How does a binder grip an exposed, greasy patch while satisfying the polar groups around it? The site on the putative HNH nuclease YajD poses this problem: it combines leucines and a phenylalanine with threonines, acidic side chains and a stretch of loop backbone.

Target sequence: MNSPPWRAWYKTARWRALRLTIFLRDLFTCQKCRLIEGDTSKLVCDHIIPHRGDERLFWDENNLQTLCKRCHDTVKQAAEQASLRTRGVWH

Starting binder, a 116-residue nanobody: QLQLVESGGGLVQAGGSMRLSCAASGSISGYIYGWHRQAPGKQRELVAAIYGGSTGYDDSVKGRFTISRDNTKNTVYLQMNSLKVEDTAVYYCARFDLSGSEKPYWGQGTQVTVSS

Computed backbone of the complex, before any changes:
Amino acid sequence: MNSPPWRAWYKTARWRALRLTIFLRDLFTCQKCRLIEGDTSKLVCDHIIPHRGDERLFWDENNLQTLCKRCHDTVKQAAEQASLRTRGVWH
Amino acid sequence: QLQLVESGGGLVQAGGSMRLSCAASGSISGYIYGWHRQAPGKQRELVAAIYGGSTGYDDSVKGRFTISRDNTKNTVYLQMNSLKVEDTAVYYCARFDLSGSEKPYWGQGTQVTVSS
Repeated sequence: MNSPPWRAWYKTARWRALRLTIFLRDLFTCQKCRLIEGDTSKLVCDHIIPHRGDERLFWDENNLQTLCKRCHDTVKQAAEQASLRTRGVWH
Repeated sequence: QLQLVESGGGLVQAGGSMRLSCAASGSISGYIYGWHRQAPGKQRELVAAIYGGSTGYDDSVKGRFTISRDNTKNTVYLQMNSLKVEDTAVYYCARFDLSGSEKPYWGQGTQVTVSS
């Protein structure tokens, strides 16, 4: 298929183990709002710097943080809105 | 039914060491185990967690506390070194599952008292 190869990396045992390692490192605590979430299905292992298919950046433990689902969605929305503002205004 | 029994607590002087044990009535493989503590008038806080070979620690205990486990004895340990008066609390062992579909199971706790 034509999907980017890094989409398959999220489905590996390596990623599942890394994801849990990061949650353990962060003690299941959202790094933005500081709430503790013991239900790992409500946590996201988030790339701080977007990896954009870069394998080293994808697997780098220092480029990963624990976020709750709400903060993850909020960070993604804020980043998208900031990108639209900088692209659309030149005055 | 899973039972978690903490032991090893007691009175210790500041600067001392103590090891807590959490004996599970069944296999501990495949689950996340954590040590929480609750000081009088404070909320229960997670201080250390373990799954497989991976561990995590609260900043207040990093370098002083070590969580470990022995799968053959179904036991989780918390080695506490360089104890401070602010480490005084009831310490609880808890089990979480990876799916998040089960609520955590708690032991009854063991008191740790650090005197100056």

Numbering runs sequentially along each chain, without an antibody scheme, and CDR1 to CDR3 are the nanobody's binding loops. Each variant is made from the parent, the best design so far. All structures and binding effects here are computed, and none has been checked by experiment.

## Variant 1

Problem: I50F and T55Y put aromatic rings in CDR2. Both original residues graze target Leu24, and Thr55 also brushes target Arg25. Is predicted binding better, worse or the same?

Solution: Worse, so the parent stays. The model finds no reliable binding pose, leaving no contacts to explain the loss.

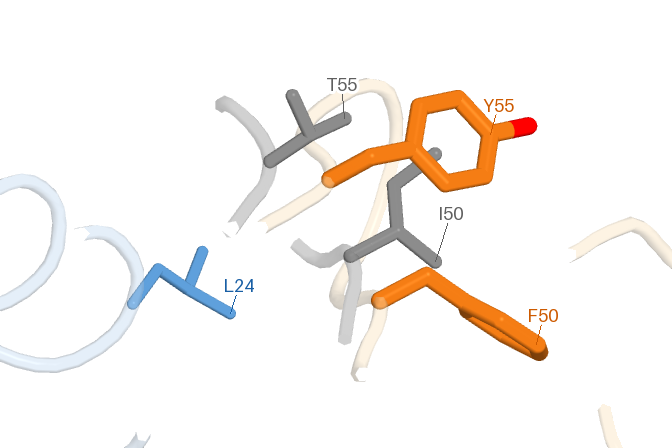
T55Y and I50F beside target Leu24, with old side chains gray, new ones orange and target residues blue. Throughout, dashed lines are the polar contacts of just the one model drawn; the text goes by what most predictions agree on, which may be fewer bonds.

## Variant 2

Problem: Y51R, S54R and G56A alter CDR2. Tyr51 rests on target Leu20 and Leu24, Ser54 hydrogen-bonds to target Thr21, and Gly56 skims target Leu24, Arg25 and Leu27. Is this variant worse at binding than the parent?

Solution: Yes, it is predicted to be worse. No dependable pose emerges; two added charges may suit this leucine-rich surface poorly.

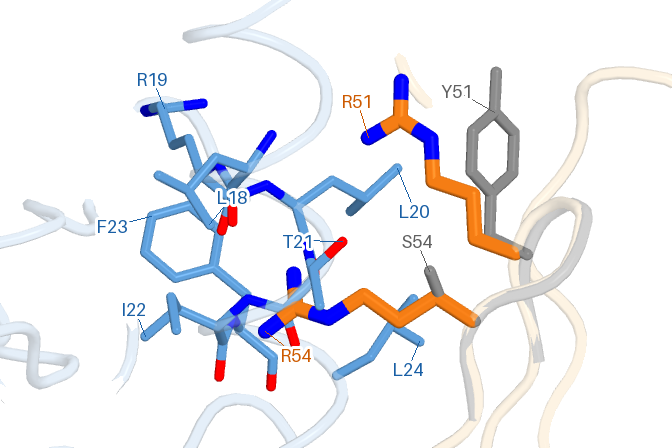
S54R and Y51R overlaid on the parent's pose, near target Leu20, Thr21 and Leu24.

## Variant 3

Problem: Y51H changes the ring lying on target Leu20 and Leu24, while Y57V removes one that brushes target Leu24, Arg25 and Leu27. Is the interaction likely to be reinforced?

Solution: No, it is predicted to stay about the same, and the parent is kept. His51 covers the same leucines, suggesting that a smaller ring suffices here. Val57 just reaches target Leu27.

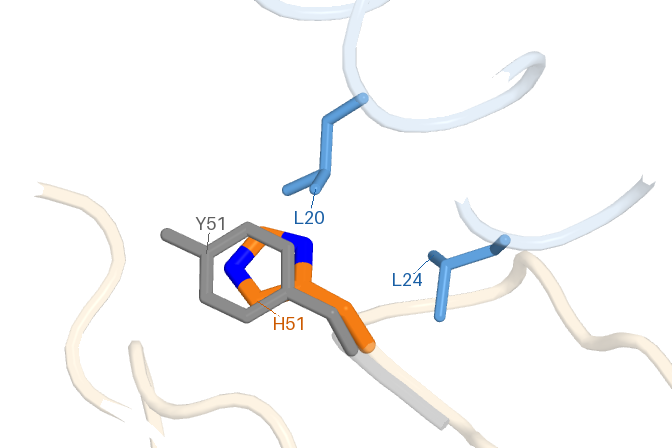
Y51H against target Leu20 and Leu24.

## Variant 4

Problem: F96L and G100S lie in CDR3, where Phe96 has no consistent target contact and Gly100 grazes target Asp39. Is binding better, worse or the same?

Solution: Better, by prediction, and both mutations carry forward. Leu96 settles against target Phe28, Ser100 makes no lasting contact, and binder Leu98 loses its packing against target Leu20. The smaller, branched Leu96 may fit beside the target's ring more easily, though its effect is not isolated.

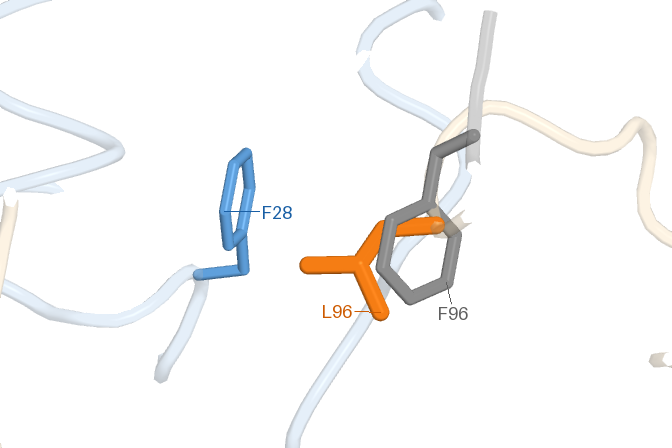
F96L beside target Phe28.

## Variant 5

Problem: I50M, S54Y and G56W change CDR2 residues that all lightly touch target Leu24. Ser54 now only grazes target Thr21, and Gly56 skims target Arg25 and Leu27. Does this variant bind worse?

Solution: No, the predictions are comparable, and the parent stays. In a different pose, Tyr54 lies against target Ala17 and Leu20, and Trp56 against target Thr21, Leu24 and Arg25. The rings seem to trade one fit for another.

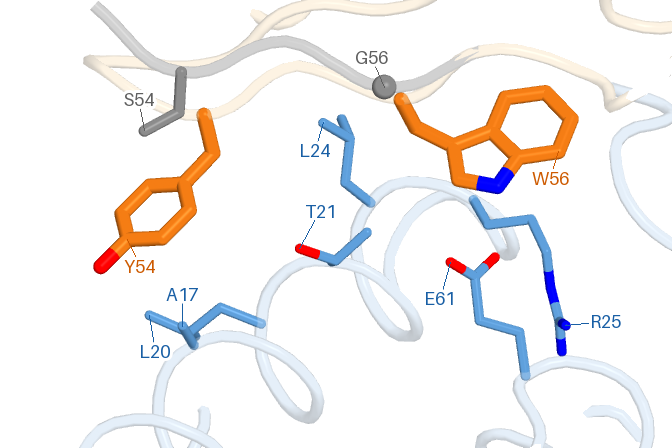
G56W and S54Y near target Ala17, Leu20, Thr21, Leu24 and Arg25, with the parent overlaid on the new pose.

## Variant 6

Problem: I50F, G56L and D58I make CDR2 greasier. Ile50 brushes target Leu24, Asp58 brushes target Leu27, and Gly56 skims both plus Arg25. Is the interaction likely to be reinforced?

Solution: No, it is predicted to be badly undermined. Without a credible pose the cause is unclear, and bulk at position 56 alone is unconvincing, since variant 5 accommodates tryptophan.

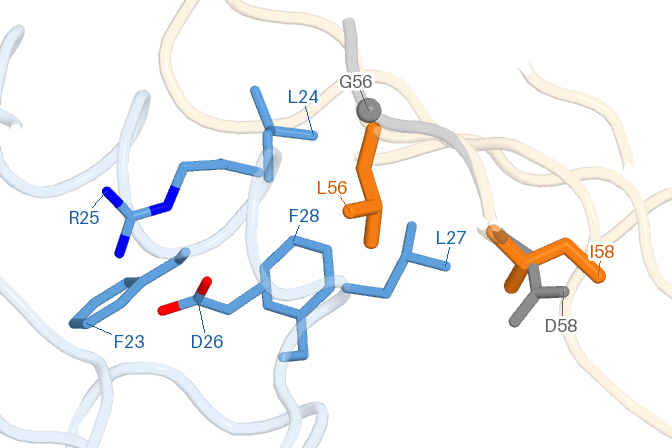
G56L and D58I overlaid on the parent's pose, near target Leu24, Arg25 and Leu27.

## Variant 7

Problem: S29I, S54K and S100P replace a serine in each CDR. Only Ser54 touches the target consistently, and lightly, at Thr21 and Leu24. Is binding better, worse or the same?

Solution: Better in the model, making this the new parent. Lys54 lies along target Leu20 and Leu24 and hydrogen-bonds to Thr21, while binder Ile29 and Pro100 make no regular contact. Lysine's hydrocarbon stem and polar tip plausibly suit this mixed helix surface, although the other mutations may contribute.

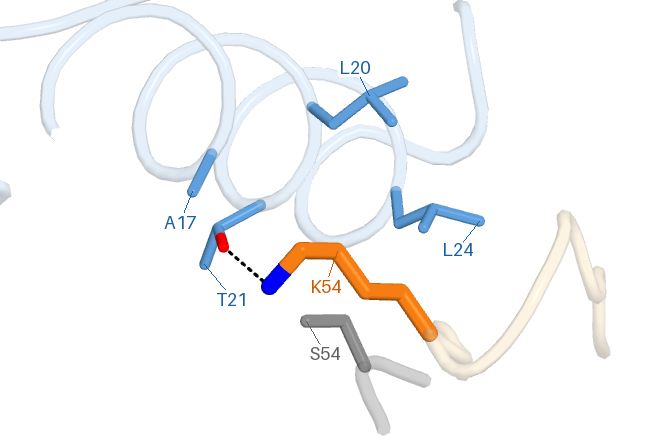
S54K with target Ala17, Leu20, Thr21 and Leu24.

## Variant 8

Problem: Y57F removes a CDR2 hydroxyl and D97G a CDR3 side chain. Tyr57 skims target Leu24, Arg25 and Leu27, and Asp97 grazes target Gly38. Does this variant bind worse?

Solution: Yes, far worse by prediction, with no trustworthy pose. Such faint contacts do not explain the drop; perhaps glycine loosens CDR3.

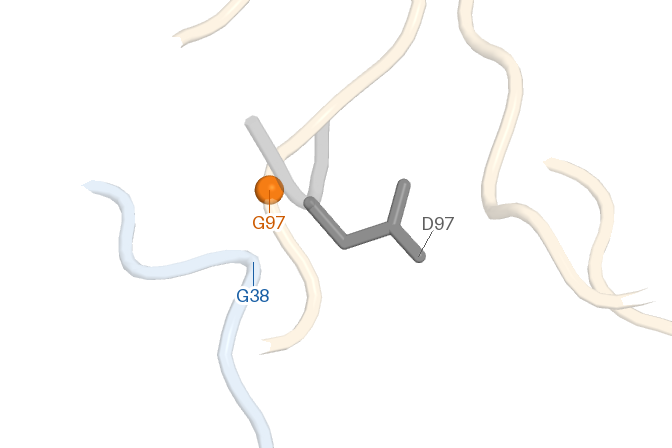
D97G overlaid on the parent's pose, beside target Gly38.

## Variant 9

Problem: I32D changes a CDR1 residue resting on target Phe28, and K103P a CDR3 residue without stable target contact. Is the interaction likely to be reinforced?

Solution: No, the model has it greatly weakened and cannot place the binder reliably. Burying a carboxylate against a phenyl ring is probably costly, and proline may also distort CDR3.

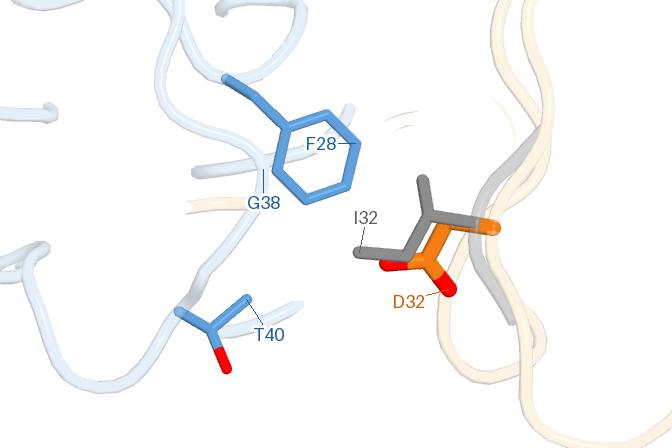
I32D overlaid on the parent's pose, near target Phe28, Gly38 and Thr40.

## Variant 10

Problem: I32S shrinks that same neighbor of target Phe28. P100S and P104G replace CDR3 prolines that lack consistent target contact. Is binding better, worse or the same?

Solution: Far better, as computed, and all three mutations carry forward. Ser32 still meets target Phe28 and adds a hydrogen bond to the target's Gly38 backbone. Binder Tyr51 gains packing against target Phe28 and Thr40, and Lys54 against target Thr21. A small, neutral hydroxyl may allow closer seating without aspartate's burial cost. Ser100 and Gly104 make no lasting contact but could help by relaxing the loop.

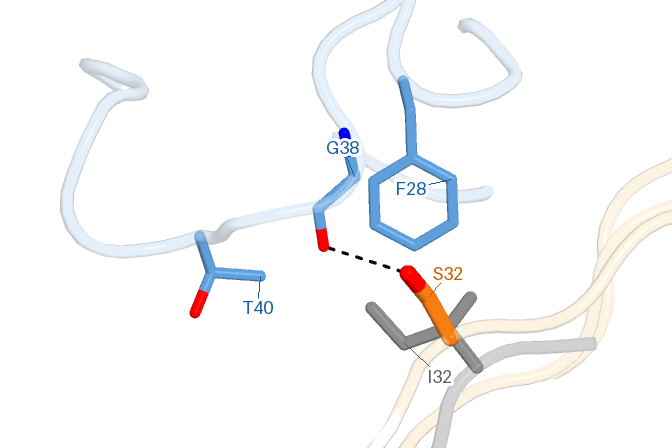
I32S with target Phe28, Gly38 and Thr40.

## Variant 11

Problem: K54R, G56A and E102D are conservative swaps. Lys54 spans target Ala17, Leu20, Thr21 and Leu24, hydrogen-bonding to Thr21. Gly56 skims target Leu24 and Leu27, and Glu102 has no regular contact. Does this variant bind worse?

Solution: Yes, it is predicted to be far worse. The pose shifts: Ala56 meets target Leu27, but Arg54 only grazes target Leu24. Binder Ser32 and Ala49 lose their packing against target Phe28, and Ser32 its bond to target Gly38. Arginine's broad tip may not fit where lysine's does.

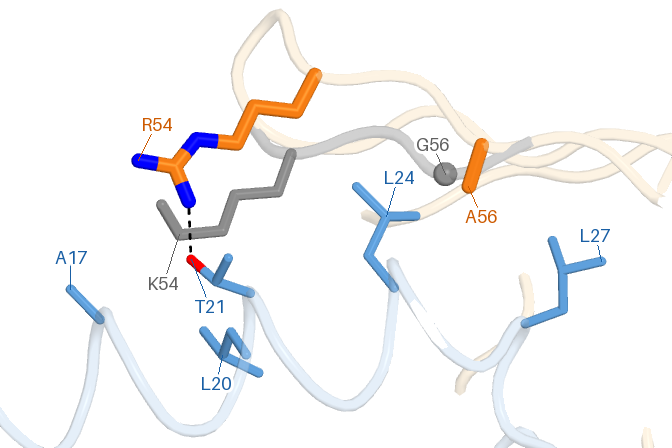
K54R and G56A with target Ala17, Leu20, Thr21, Leu24 and Leu27.

## Variant 12

Problem: K54R now accompanies D97L and G104D. Lys54 lies along the target helix, Asp97 rests against target Gly38 and Asp39, and Gly104 lacks stable contact. Is the interaction likely to be reinforced?

Solution: No, a large loss is predicted, with no convincing pose. Disturbing the contacts with helix and loop together may be responsible.

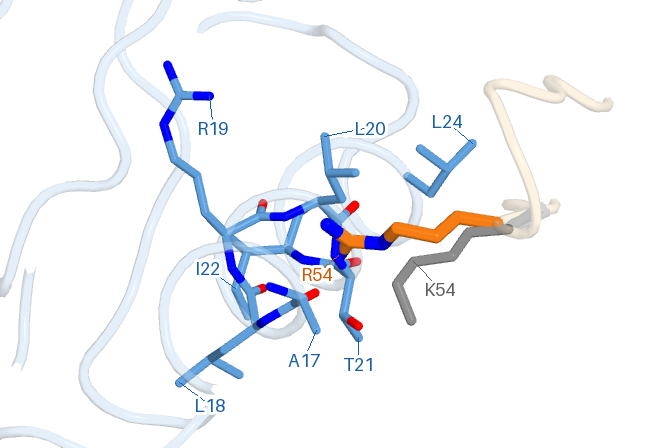
K54R overlaid on the parent's pose, near target Ala17, Leu20, Thr21 and Leu24.

## Variant 13

Problem: Y51F joins K54R and G56A. Tyr51 bridges target Leu20, Phe28 and Thr40, Lys54 holds the helix, and Gly56 skims target Leu24 and Leu27. Is predicted binding better, worse or the same?

Solution: Far worse, and the pose is uncertain. Because K54R and G56A also appear in variant 11, the missing tyrosine hydroxyl cannot be singled out.

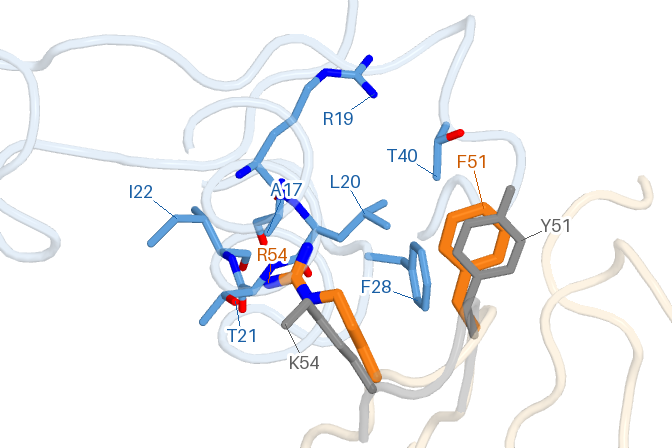
K54R and Y51F overlaid on the parent's pose, near target Leu20, Thr21, Phe28 and Thr40.

## Variant 14

Problem: A49H, K54W and D58S reshape CDR2. Ala49 sits against target Phe28, Lys54 hydrogen-bonds to target Thr21, and Asp58 brushes target Leu27. Does this variant bind worse?

Solution: Yes, far worse in the model, which settles on no reliable pose. Histidine may crowd target Phe28, and tryptophan probably cannot copy lysine's flexible reach.

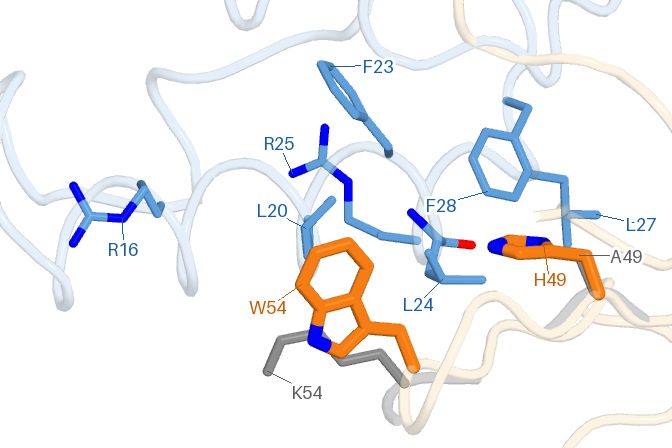
K54W and A49H overlaid on the parent's pose, near target Leu20, Leu24, Leu27 and Phe28.

## Variant 15

Problem: T55I and G56V alter residues grazing target Leu24. L96R replaces a leucine that contacts target Phe28 and shares a backbone hydrogen bond with target Gly38. Is the interaction likely to be reinforced?

Solution: No, it is expected to be severely undermined. No clear pose results, but a charge in the nonpolar cluster around target Phe28 is a plausible cause.

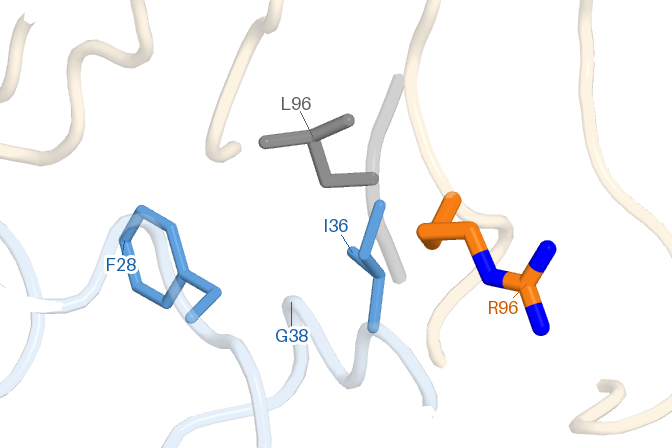
L96R overlaid on the parent's pose, near target Phe28, Ile36 and Gly38.

## Variant 16

Problem: A49V, I50W and Y51M change consecutive CDR2 residues. Ala49 and Tyr51 both contact target Phe28, while Ile50 grazes target Leu24. Is predicted binding better, worse or the same?

Solution: Far worse, without a dependable pose. Added bulk and the loss of the tyrosine ring may spoil the fit around target Phe28.

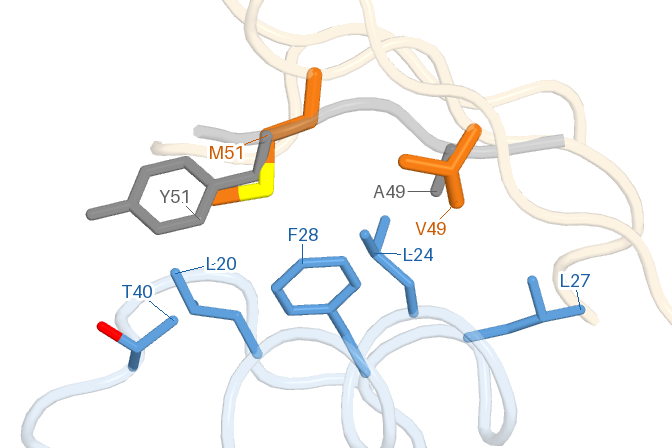
Y51M and A49V with target Leu20, Leu24, Leu27, Phe28 and Thr40.

## Variant 17

Problem: Y51L, L96I and D97T span CDR2 and CDR3. Tyr51 touches target Leu20, Phe28 and Thr40, Leu96 meets target Phe28 and Gly38, and Asp97 meets target Gly38 and Asp39. Does this variant bind worse?

Solution: Yes, predicted binding is far worse. In a shifted pose, Leu51 keeps only target Phe28. Ile96 lies against target Phe28 and Gly38 without the backbone hydrogen bond, and Thr97 merely brushes target Ile36 and Gly38. Touching Phe28 is apparently insufficient without the surrounding contacts.

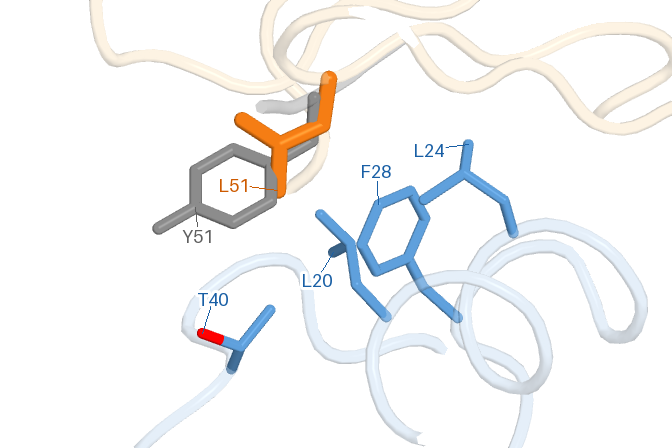
Y51L with target Leu20, Leu24, Phe28 and Thr40.

## Variant 18

Problem: I50M and Y57W change residues lightly touching target Leu24, and D97W replaces the aspartate against target Gly38 and Asp39. Is the interaction likely to be reinforced?

Solution: No, a steep decline is predicted, and the pose is unresolved. Since variant 5 tolerates Met50, suspicion falls on the tryptophans, particularly Trp97, which may crowd the target loop.

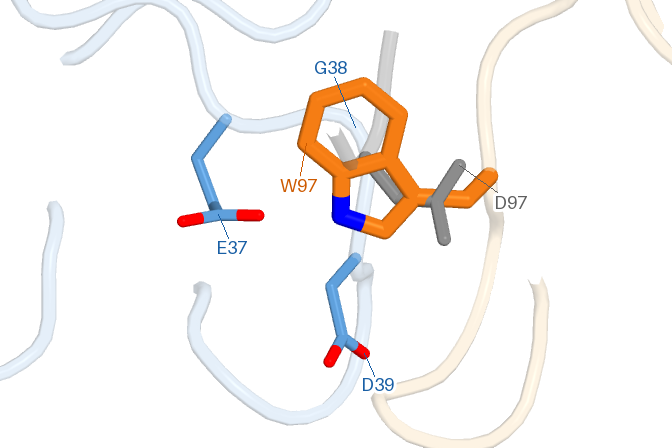
D97W beside target Glu37, Gly38 and Asp39.

## Variant 19

Problem: K54E reverses the charge on the lysine lining the target helix. G56W enlarges a residue skimming target Leu24 and Leu27, and D97S shortens one against target Gly38 and Asp39. Is predicted binding better, worse or the same?

Solution: Far worse, so the parent stays. No reliable pose appears. Glutamate may fail to reproduce lysine's packing and hydrogen bond, while serine may weaken the loop contact.

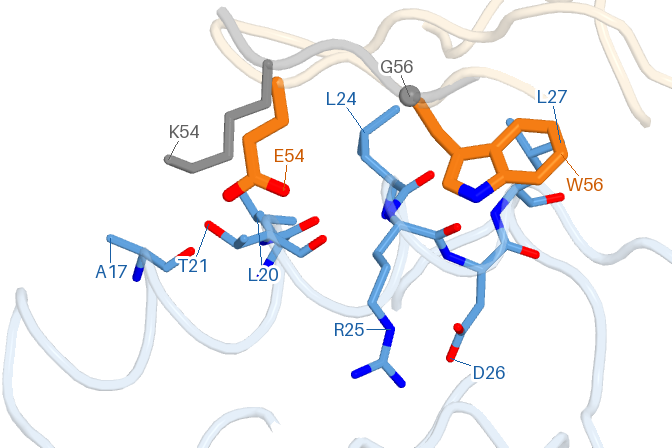
K54E and G56W overlaid on the parent's pose, near target Leu20, Thr21, Leu24 and Leu27.

## What the target wants

The best design is variant 10, predicted to bind far better than the start, with a confidently modeled interface. It carries S29I, I32S, S54K, F96L, G100S and P104G.

Final sequence: QLQLVESGGGLVQAGGSMRLSCAASGSIIGYSYGWHRQAPGKQRELVAAIYGGKTGYDDSVKGRFTISRDNTKNTVYLQMNSLKVEDTAVYYCARLDLSSSEKGYWGQGTQVTVSS

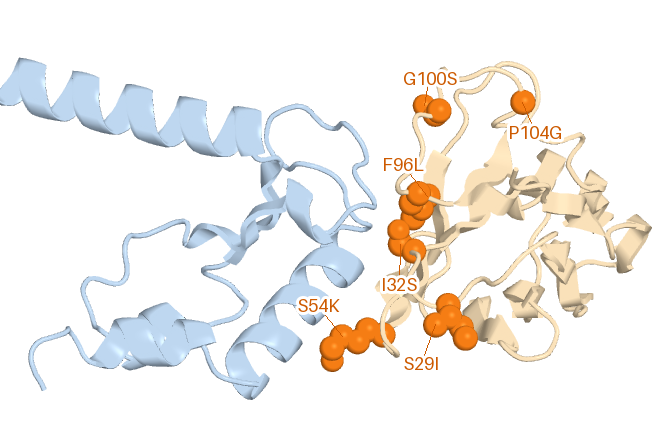
The final complex, with the target pale blue, the binder pale orange and side chains that differ from the start as orange spheres.

The predictions favor surrounding target Phe28 with uncharged binder side chains: a small hydroxyl at 32, a small residue at 49, an aromatic ring at 51 and leucine at 96. Framework Leu46 covers target Leu27 and Ile36 nearby. Polar contacts appear to secure this core, with Ser32 and the Leu96 backbone hydrogen-bonding to the target's Gly38 backbone and binder Asp97 resting alongside. On the helix, the models prefer lysine at binder position 54, which both lies along the target's leucines and bonds to its Thr21.

The predictions disfavor charge at binder positions 32, 51 and 96, extra bulk at 49, and replacement of Lys54 or Asp97. Variants that add hydrophobic bulk at the lightly touching CDR2 positions show no predicted gain. Because every variant combines mutations, these preferences for individual positions remain inferences.